Shaping a Helical Minibinder for a DUF4376 Domain

A protein surface that mixes hydrocarbon with charge sets a binder two tasks. Nonpolar side chains must be covered closely enough to exclude water, while charged groups must either stay solvated or find a partner. The site considered here, on a bacterial DUF4376 domain-containing protein, is such a surface: mostly helical, with leucine, valine and isoleucine among many lysines, arginines and acidic residues.

The target sequence, which may be one domain of the full protein, is MKRTKLELVKIIKLQEVSKKYKDILSSKPKVFVKSLNIYVDGGRENKDDFKSKWELMNDNKVTTVKDADNNFHPNITKAQMKDIWSAIVMNGEAVLNEKWTKENEINQILLEDYETEDEAIAAVKAIEI

The starting design, an 88-residue minibinder, is SDFVIELFRELVKLNKENIRQDAARIAAARKKVEENDDEDKERDEEDLAQAVLGYDRAVKQFQDSLKQFFDVFGDELDEDEVRKILFS

A model of the two together, with the target as the first chain:
Amino acid sequence: MKRTKLELVKIIKLQEVSKKYKDILSSKPKVFVKSLNIYVDGGRENKDDFKSKWELMNDNKVTTVKDADNNFHPNITKAQMKDIWSAIVMNGEAVLNEKWTKENEINQILLEDYETEDEAIAAVKAIEI
Amino acid sequence: SDFVIELFRELVKLNKENIRQDAARIAAARKKVEENDDEDKERDEEDLAQAVLGYDRAVKQFQDSLKQFFDVFGDELDEDEVRKILFS
Repeated sequence: MKRTKLELVKIIKLQEVSKKYKDILSSKPKVFVKSLNIYVDGGRENKDDFKSKWELMNDNKVTTVKDADNNFHPNITKAQMKDIWSAIVMNGEAVLNEKWTKENEINQILLEDYETEDEAIAAVKAIEI
Repeated sequence: SDFVIELFRELVKLNKENIRQDAARIAAARKKVEENDDEDKERDEEDLAQAVLGYDRAVKQFQDSLKQFFDVFGDELDEDEVRKILFS
């Protein structure tokens, strides 16, 4: 079956979404940890490192954590360490949910919902990424 | 038409940049493998393998996108402009 202009415009738009969110996820974004009022480096590697440290801590010990600006924070408890890696997880989930929302917005634009193909194409191009 | 050729230009630009970025990720991952001691070597090697797979997927996406574009618009494209965009 021959693809339409709309289908190709949607494919290109979906590739733009994919590239944006690939760049965000690979950039190790700064993640705010509310309970500590600090930013930490995010991303999978940092999440795994913080989670591994959390697993080895006991309730009576504290550790020192380096924040996203290379400032050191002593007296970090096991509960606070969990807050750190949980914030990174929540950030990653929020990024993925935003990606999926944009993908759904694009995929829901159908030719039959518009009077002309040009109007459907304009709707795809209007989606802000 | 101007619309079709500009759409083609956007497709090529987006995919070339994605492939260029993936090539840079391979280079960075290879450097880590070469510089690493035994402690993190297995993780760095896995990261390199994933970067290579990502590059291969990006090349295939570009090839598939070009095929799809020509299937839809092949008869609307000026051959000289297409060659200029692809190989610029």

None of these binders was made or assayed, and every structure and binding effect described is a computational prediction.

The binder meets the target with two helices. The first runs along target Val9, Ile12, Gln15, Lys19 and Lys22, while the second reaches from target Arg44 and Asp49 to Arg3, Lys5 and Leu8. Each round makes substitutions in the parent sequence, the best design so far, and is judged against it.

The first round changes binder phenylalanine 3 to arginine, and predicted binding is greatly reduced. In the parent sequence, this ring on the first helix rests against target Ile121. With arginine, no reliable complex is predicted. A positive charge is probably a poor replacement for a ring beside an aliphatic side chain.

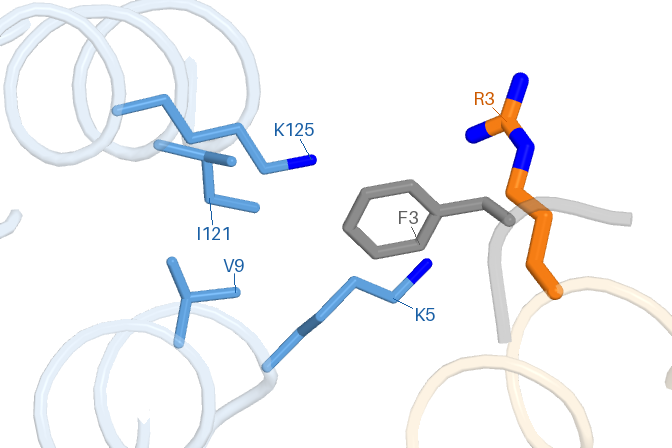
Binder phenylalanine 3 to arginine near target Lys5, Val9, Ile121 and Lys125, with the old side chain gray, the new one orange and target residues blue, as in all the close-ups. Here and below, any dashes link polar atoms that lie close in one sampled model; the text counts only contacts that most of the models share.

Changing leucine 7 to phenylalanine and glutamine 21 to tyrosine, both on the first helix, gives a design that ranks lower. Binder Phe7 keeps the leucine's contacts with target Val9 and Ile12 and adds Leu8. Tyr21 lies against target Lys22 and hydrogen bonds to Ser26, where glutamine only grazed Lys19 and Asp23. However, binder Glu17 and Arg25 lose their packing against target Lys19 and Lys22, respectively. The rings may gain contacts at their neighbors' expense.

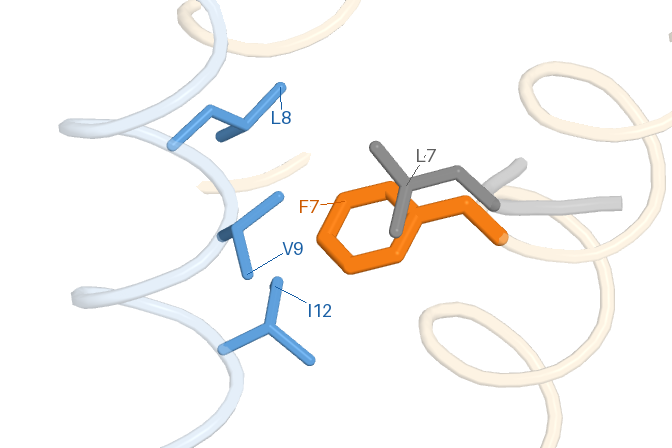
Binder leucine 7 to phenylalanine, with target Leu8, Val9 and Ile12.

On the second helix, glutamine 61 to lysine with phenylalanine 73 to histidine ranks far lower. Binder Gln61 had lain against target Gln15, and Phe73 against Lys5 and Leu8, but the variant cannot be placed with confidence. Either the added charge or the more polar ring could be responsible.

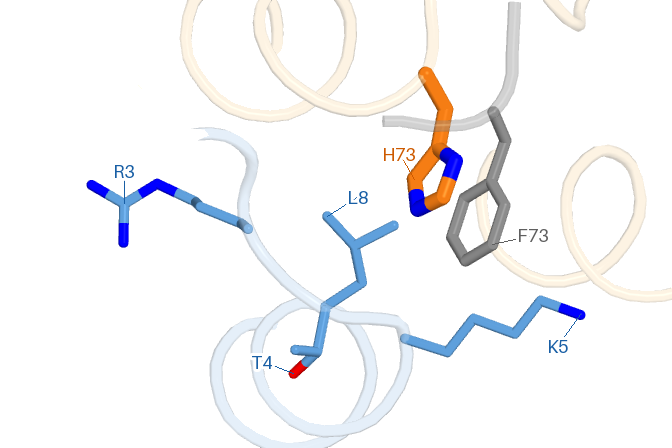
Binder phenylalanine 73 to histidine, with target Arg3, Thr4, Lys5 and Leu8.

The next round pairs arginine 43 to tyrosine with phenylalanine 69 to asparagine, and is expected to reduce affinity sharply. These second-helix substitutions remove a salt bridge partner for target Asp49 and a nonpolar neighbor of target Leu8. No dependable binding geometry emerges, and the two effects cannot be separated.

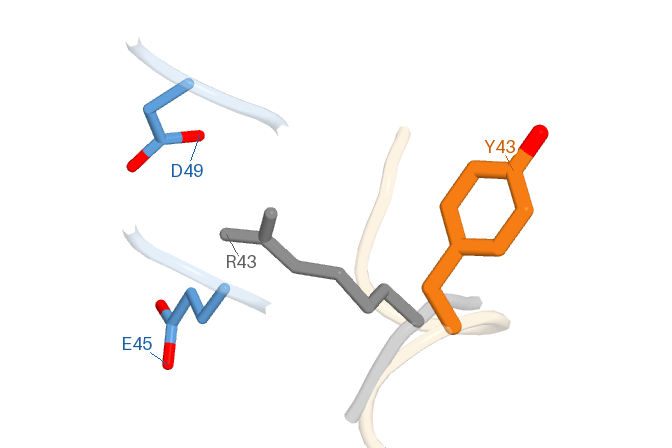
Binder arginine 43 to tyrosine, with the variant laid onto the earlier design's pose, beside target Glu45 and Asp49.

With phenylalanine 3 to methionine and valine 72 to glutamate, predicted binding is greatly reduced. The parent sequence sets Phe3 against target Ile121 and Val72 against target Arg3 and Leu8, whereas the variant has no well-defined placement. Methionine lacks the ring's flat face, and glutamate would bring charge close to a leucine, so either could contribute.

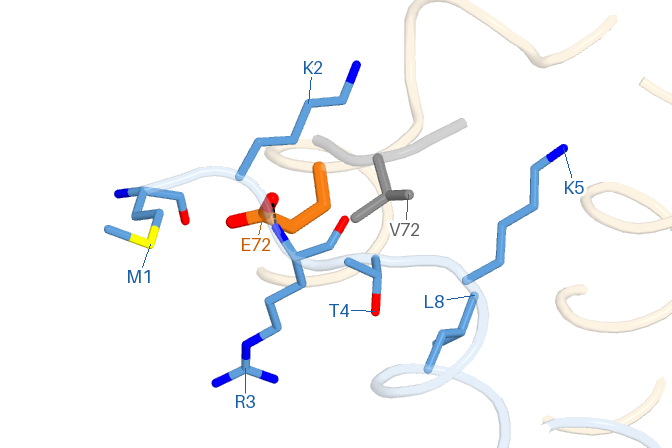
Binder valine 72 to glutamate, with target Met1, Lys2, Arg3, Thr4, Lys5 and Leu8.

Leucine 14 to valine together with asparagine 18 to threonine improves predicted binding. Midway along the first helix, Val14 retains the leucine's contacts with target Gln15, Glu16 and Lys19. Thr18 gives up a hydrogen bond to target Lys22 and only brushes Lys19. Meanwhile, binder Glu10 gains a salt bridge to target Lys125, and binder Gln21 settles against Lys19. The compact pair may let the helix seat better. Both substitutions enter the parent sequence.

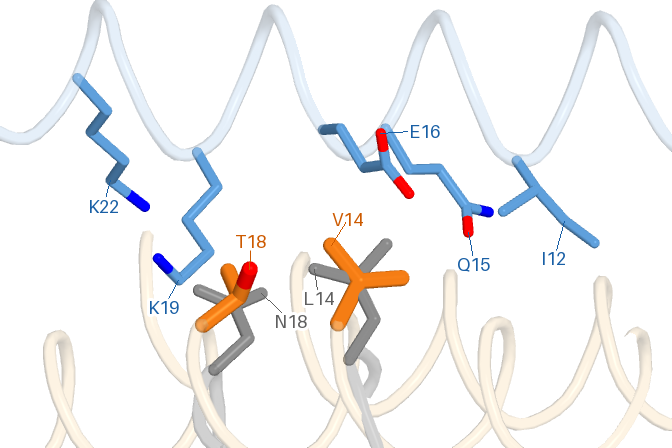
Binder leucine 14 to valine and asparagine 18 to threonine, with target Ile12, Gln15, Glu16, Lys19 and Lys22.

A design with glutamine 68 to isoleucine and phenylalanine 69 to alanine ranks higher. Ile68 loses glutamine's hydrogen bond to target Arg3 but stays against that residue and also reaches Ile11. Ala69 fits against target Leu8, which the ring only skimmed in the parent sequence. Binder Leu7 also gains Leu8, Val72 trades it for target Thr4 and Lys5, and binder Glu10 no longer lies near the like-charged target Glu16. Redistributing nonpolar bulk plausibly allows a closer fit, and the pair is carried forward.

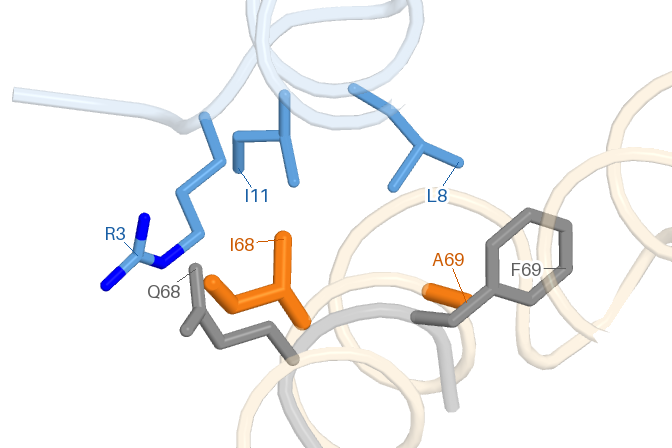
Binder glutamine 68 to isoleucine and phenylalanine 69 to alanine, with target Arg3, Leu8 and Ile11.

Phenylalanine 3 to tyrosine is expected to reduce affinity. Where phenylalanine sat against target Ile121, tyrosine makes only glancing contact with Val9, Ile121 and Lys125. Binder Gln21 gains a hydrogen bond to target Asp23, but Val72 loses target Lys5. A single hydroxyl seems enough to unseat the ring, consistent with a preference here for a wholly nonpolar side chain.

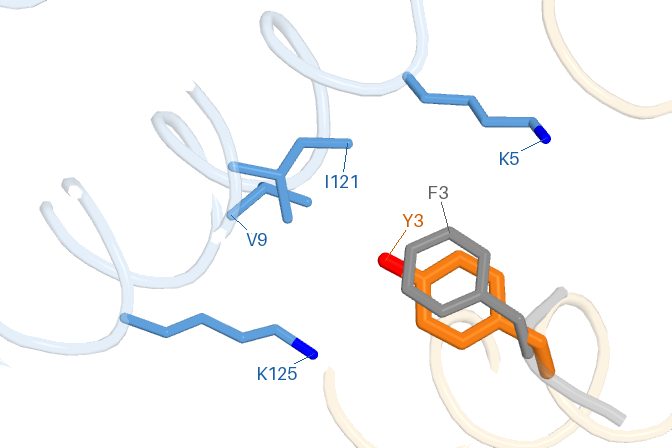
Binder phenylalanine 3 to tyrosine, with target Lys5, Val9, Ile121 and Lys125.

When alanine 69 to leucine is combined with phenylalanine 73 to glutamine, the design ranks far lower. Leu69, although larger than alanine, scarcely meets target Leu8, and Gln73 keeps Lys5 but loses Leu8. Binder Val72 shifts from target Thr4 and Lys5 back toward Leu8. Crowding at position 69, polarity at 73, or both may disturb this end of the helix.

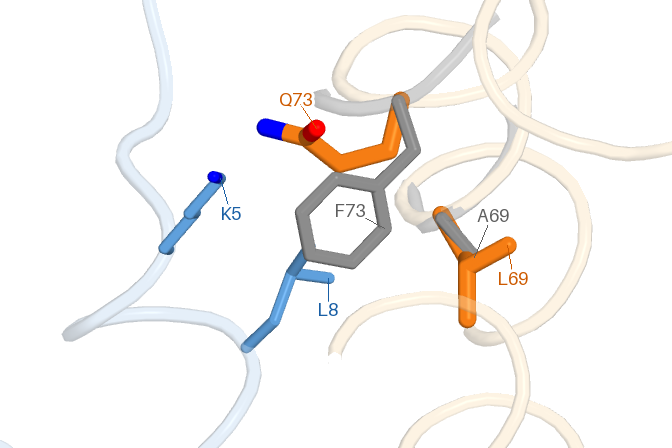
Binder phenylalanine 73 to glutamine and alanine 69 to leucine, with target Lys5 and Leu8.

Predicted binding is reduced by glutamate 17 to aspartate with phenylalanine 73 to tryptophan. The shorter Asp17 preserves a salt bridge to target Lys19 but no longer lies along its side chain. Trp73 contacts target Lys5 and Leu8 as phenylalanine did, yet neighboring Val72 loses Thr4 and Lys5. The bulkier ring may hold the helix away, though the shortened acid could also matter.

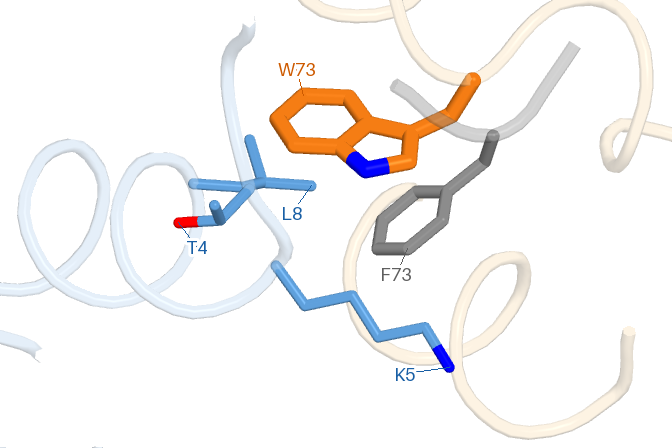
Binder phenylalanine 73 to tryptophan, with target Thr4, Lys5 and Leu8.

Aspartate 22 to arginine with glutamate 76 to serine is expected to reduce affinity greatly. Binder Asp22 formed a salt bridge with target Lys22; arginine still touches that lysine but carries the same charge. Ser76 loses the glutamate's faint contact with target Lys5, and the bridge from binder Glu17 to target Lys19 disappears. Removing acids from opposite a lysine-rich surface is the likely cost.

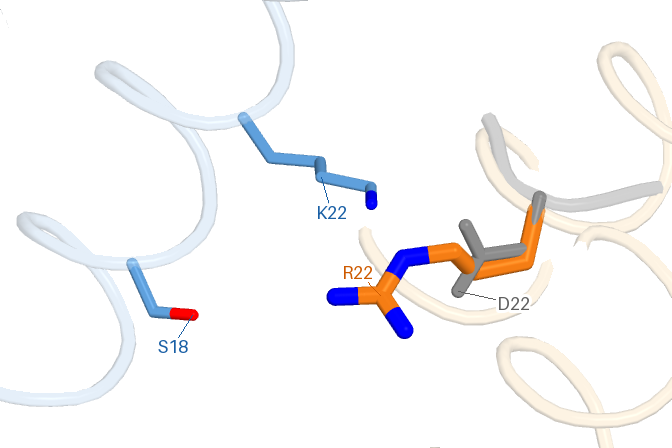
Binder aspartate 22 to arginine, with target Ser18 and Lys22.

Threonine 18 to isoleucine with alanine 69 to valine ranks lower. Ile18 makes fuller contact than threonine, reaching target Gln15 as well as Lys19, and Val69 still meets target Leu8. However, binder Glu17 loses its salt bridge to Lys19, and Val72 loses target Lys5. Extra bulk at either position may displace useful neighbors.

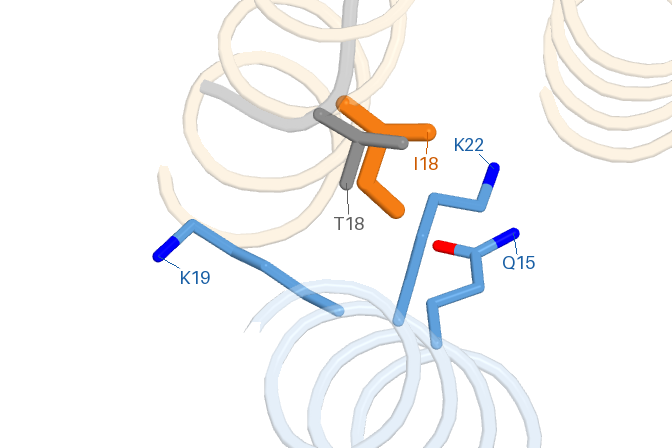
Binder threonine 18 to isoleucine, with target Gln15, Lys19 and Lys22.

Glutamine 50 to arginine leaves predicted binding essentially unchanged. This second-helix glutamine has no lasting contact with the target, and the arginine comes near the like-charged target Arg44. Water may screen the repulsion. The parent sequence is retained.

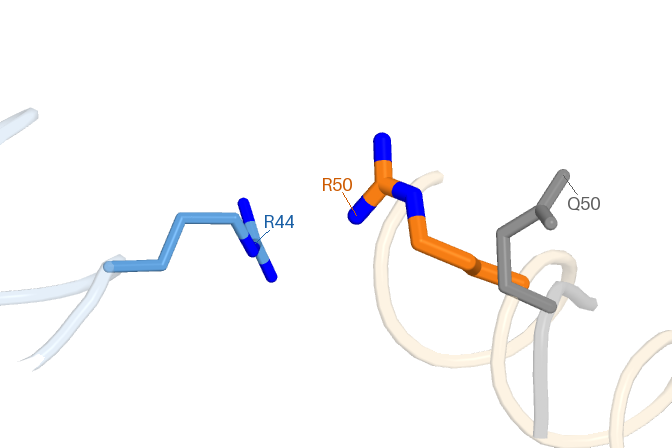
Binder glutamine 50 to arginine, with target Arg44.

Phenylalanine 73 to leucine is expected to enhance affinity. Leucine keeps the ring's contacts with target Lys5 and Leu8, and binder Glu76 now forms a salt bridge with Lys5. Because this substitution is made alone, the gain can be assigned to it. A smaller side chain that remains nonpolar probably covers Leu8 while letting the charged pair approach. Leu73 joins the parent sequence.

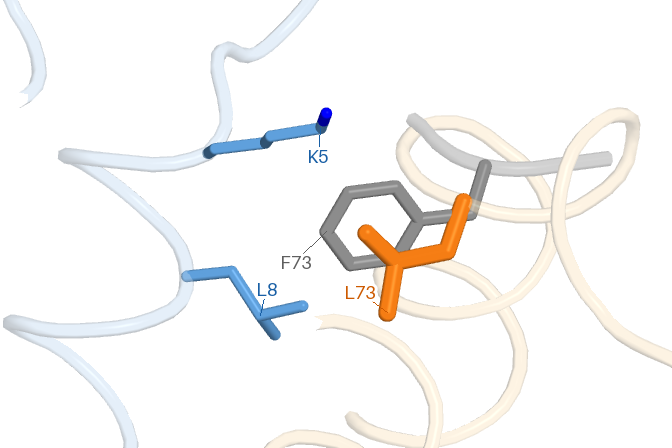
Binder phenylalanine 73 to leucine, with target Lys5 and Leu8.

After aspartate 71 to glutamate and valine 72 to isoleucine, the design ranks about the same. Glu71 forms a salt bridge with target Arg3, which aspartate hardly reached, and Ile72 matches valine's contacts with target Arg3, Thr4, Lys5 and Leu8. The contacts do not explain why the new bridge brings no gain. Neither substitution is kept.

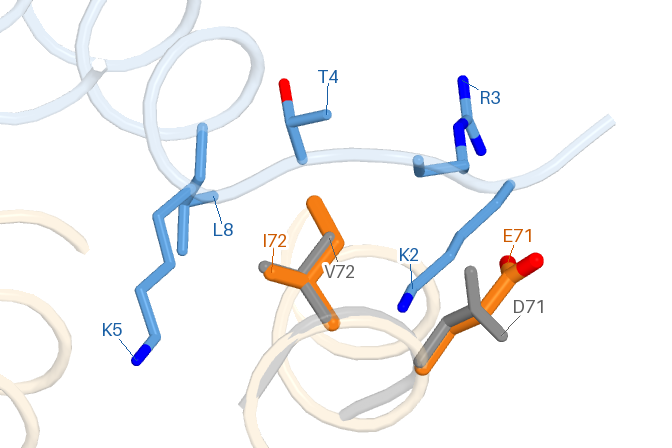
Binder valine 72 to isoleucine and aspartate 71 to glutamate, with target Lys2, Arg3, Thr4, Lys5 and Leu8.

Leucine 11 to histidine with aspartate 71 to glutamate greatly reduces predicted binding. His11 still meets target Ile12, and Glu71 lies against target Met1 and Arg3. Along the first helix, however, binder Phe3, Glu10 and Val14 lose their respective contacts with target Ile121, Lys125 and Lys19. Since Glu71 was tolerated in the preceding pair, histidine is the likelier cause.

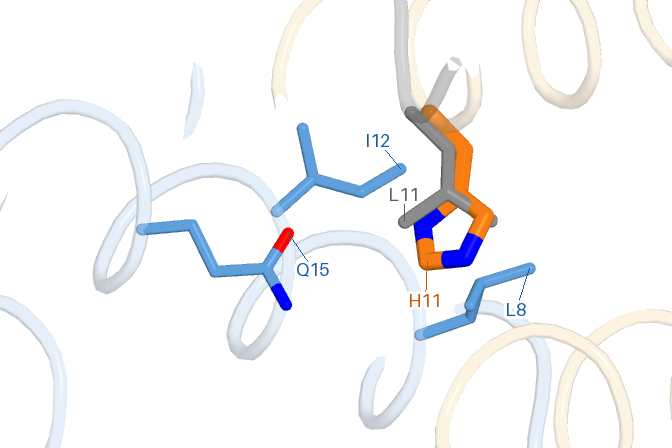
Binder leucine 11 to histidine, with target Leu8, Ile12 and Gln15.

Leucine 11 to tyrosine, made alone, ranks far lower. The leucine fits against target Ile12, but with tyrosine no credible complex is obtained. The ring's shape or its hydroxyl could be at fault.

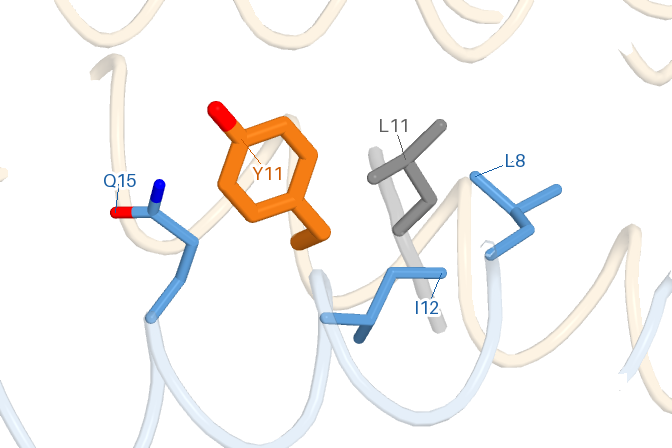
Binder leucine 11 to tyrosine, with target Leu8, Ile12 and Gln15.

For leucine 11 to phenylalanine, predicted binding is greatly reduced. The ring maintains contact with target Ile12, but binder Val14 loses target Lys19, Glu17 loses its bridge to that lysine, and Gln61 loses target Gln15. Phenylalanine is nonpolar, so polarity alone cannot explain the results at this position. A rigid, flat ring probably does not fit where a branched chain does.

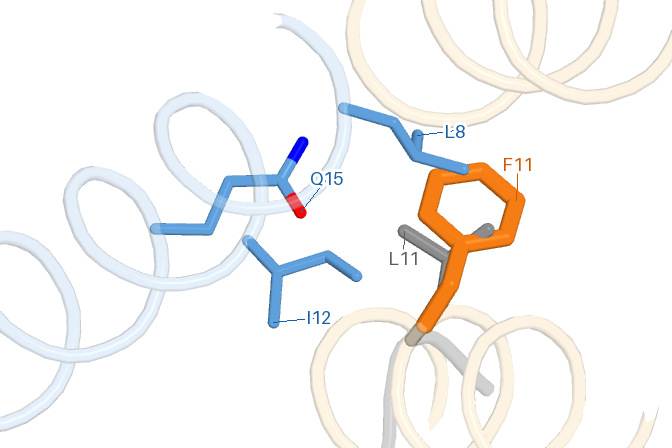
Binder leucine 11 to phenylalanine, with target Leu8, Ile12 and Gln15.

Combining leucine 11 to histidine with glutamate 39 to glycine gives a design that ranks far lower. Its position on the target is unresolved. Binder Glu39 lies in a loop without steady target contact, so replacing the leucine beside target Ile12 is the likelier cause, although glycine could also loosen the binder's fold.

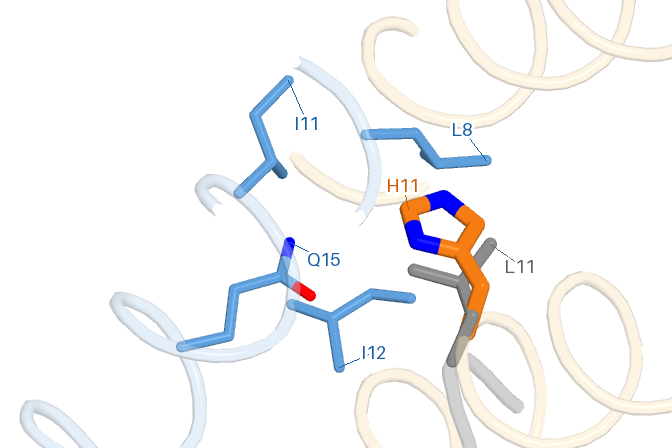
Binder leucine 11 to histidine, with target Leu8, Ile11, Ile12 and Gln15.

The best design overall carries Val14, Thr18, Ile68, Ala69 and Leu73. It ranks far higher than the starting design, and its interface is predicted with confidence.

Its sequence is SDFVIELFRELVKVNKETIRQDAARIAAARKKVEENDDEDKERDEEDLAQAVLGYDRAVKQFQDSLKIAFDVLGDELDEDEVRKILFS

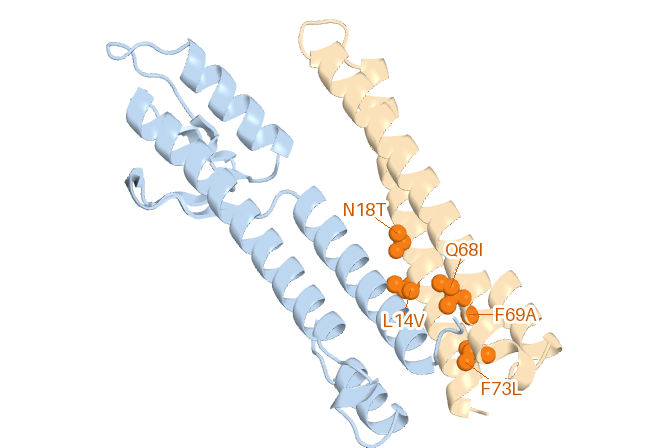
The whole final complex, with the target pale blue, the binder pale orange and side chains that differ from the start as orange spheres.

The predictions favor closely fitted nonpolar side chains around target Leu8, Ile12 and Ile121. On the first helix, this means phenylalanine at binder position 3 and leucine at 11, with Leu7 between them and the compact Val14 and Thr18 beyond. On the second, it means isoleucine at 68 paired with alanine at 69, valine or isoleucine at 72, and leucine at 73.

Around this core, the favored design matches the target's polar groups. Binder Glu10, Glu17, Asp22 and Glu76 pair with target Lys125, Lys19, Lys22 and Lys5, respectively. Binder Arg43 meets target Glu45 and Asp49, binder Asp47 meets target Arg44, and binder Asn15 and Ser65 hydrogen bond to target Gln15.

The predictions argue against rings at binder position 11 and polar groups at position 3. Less certainly, since these substitutions came in pairs, they disfavor added bulk at 18, 69 or 73, polar residues at 69, 72 or 73, and a positive charge at 22. On this surface, a side chain that adds contacts of its own can still lower predicted affinity when its neighbors lose theirs.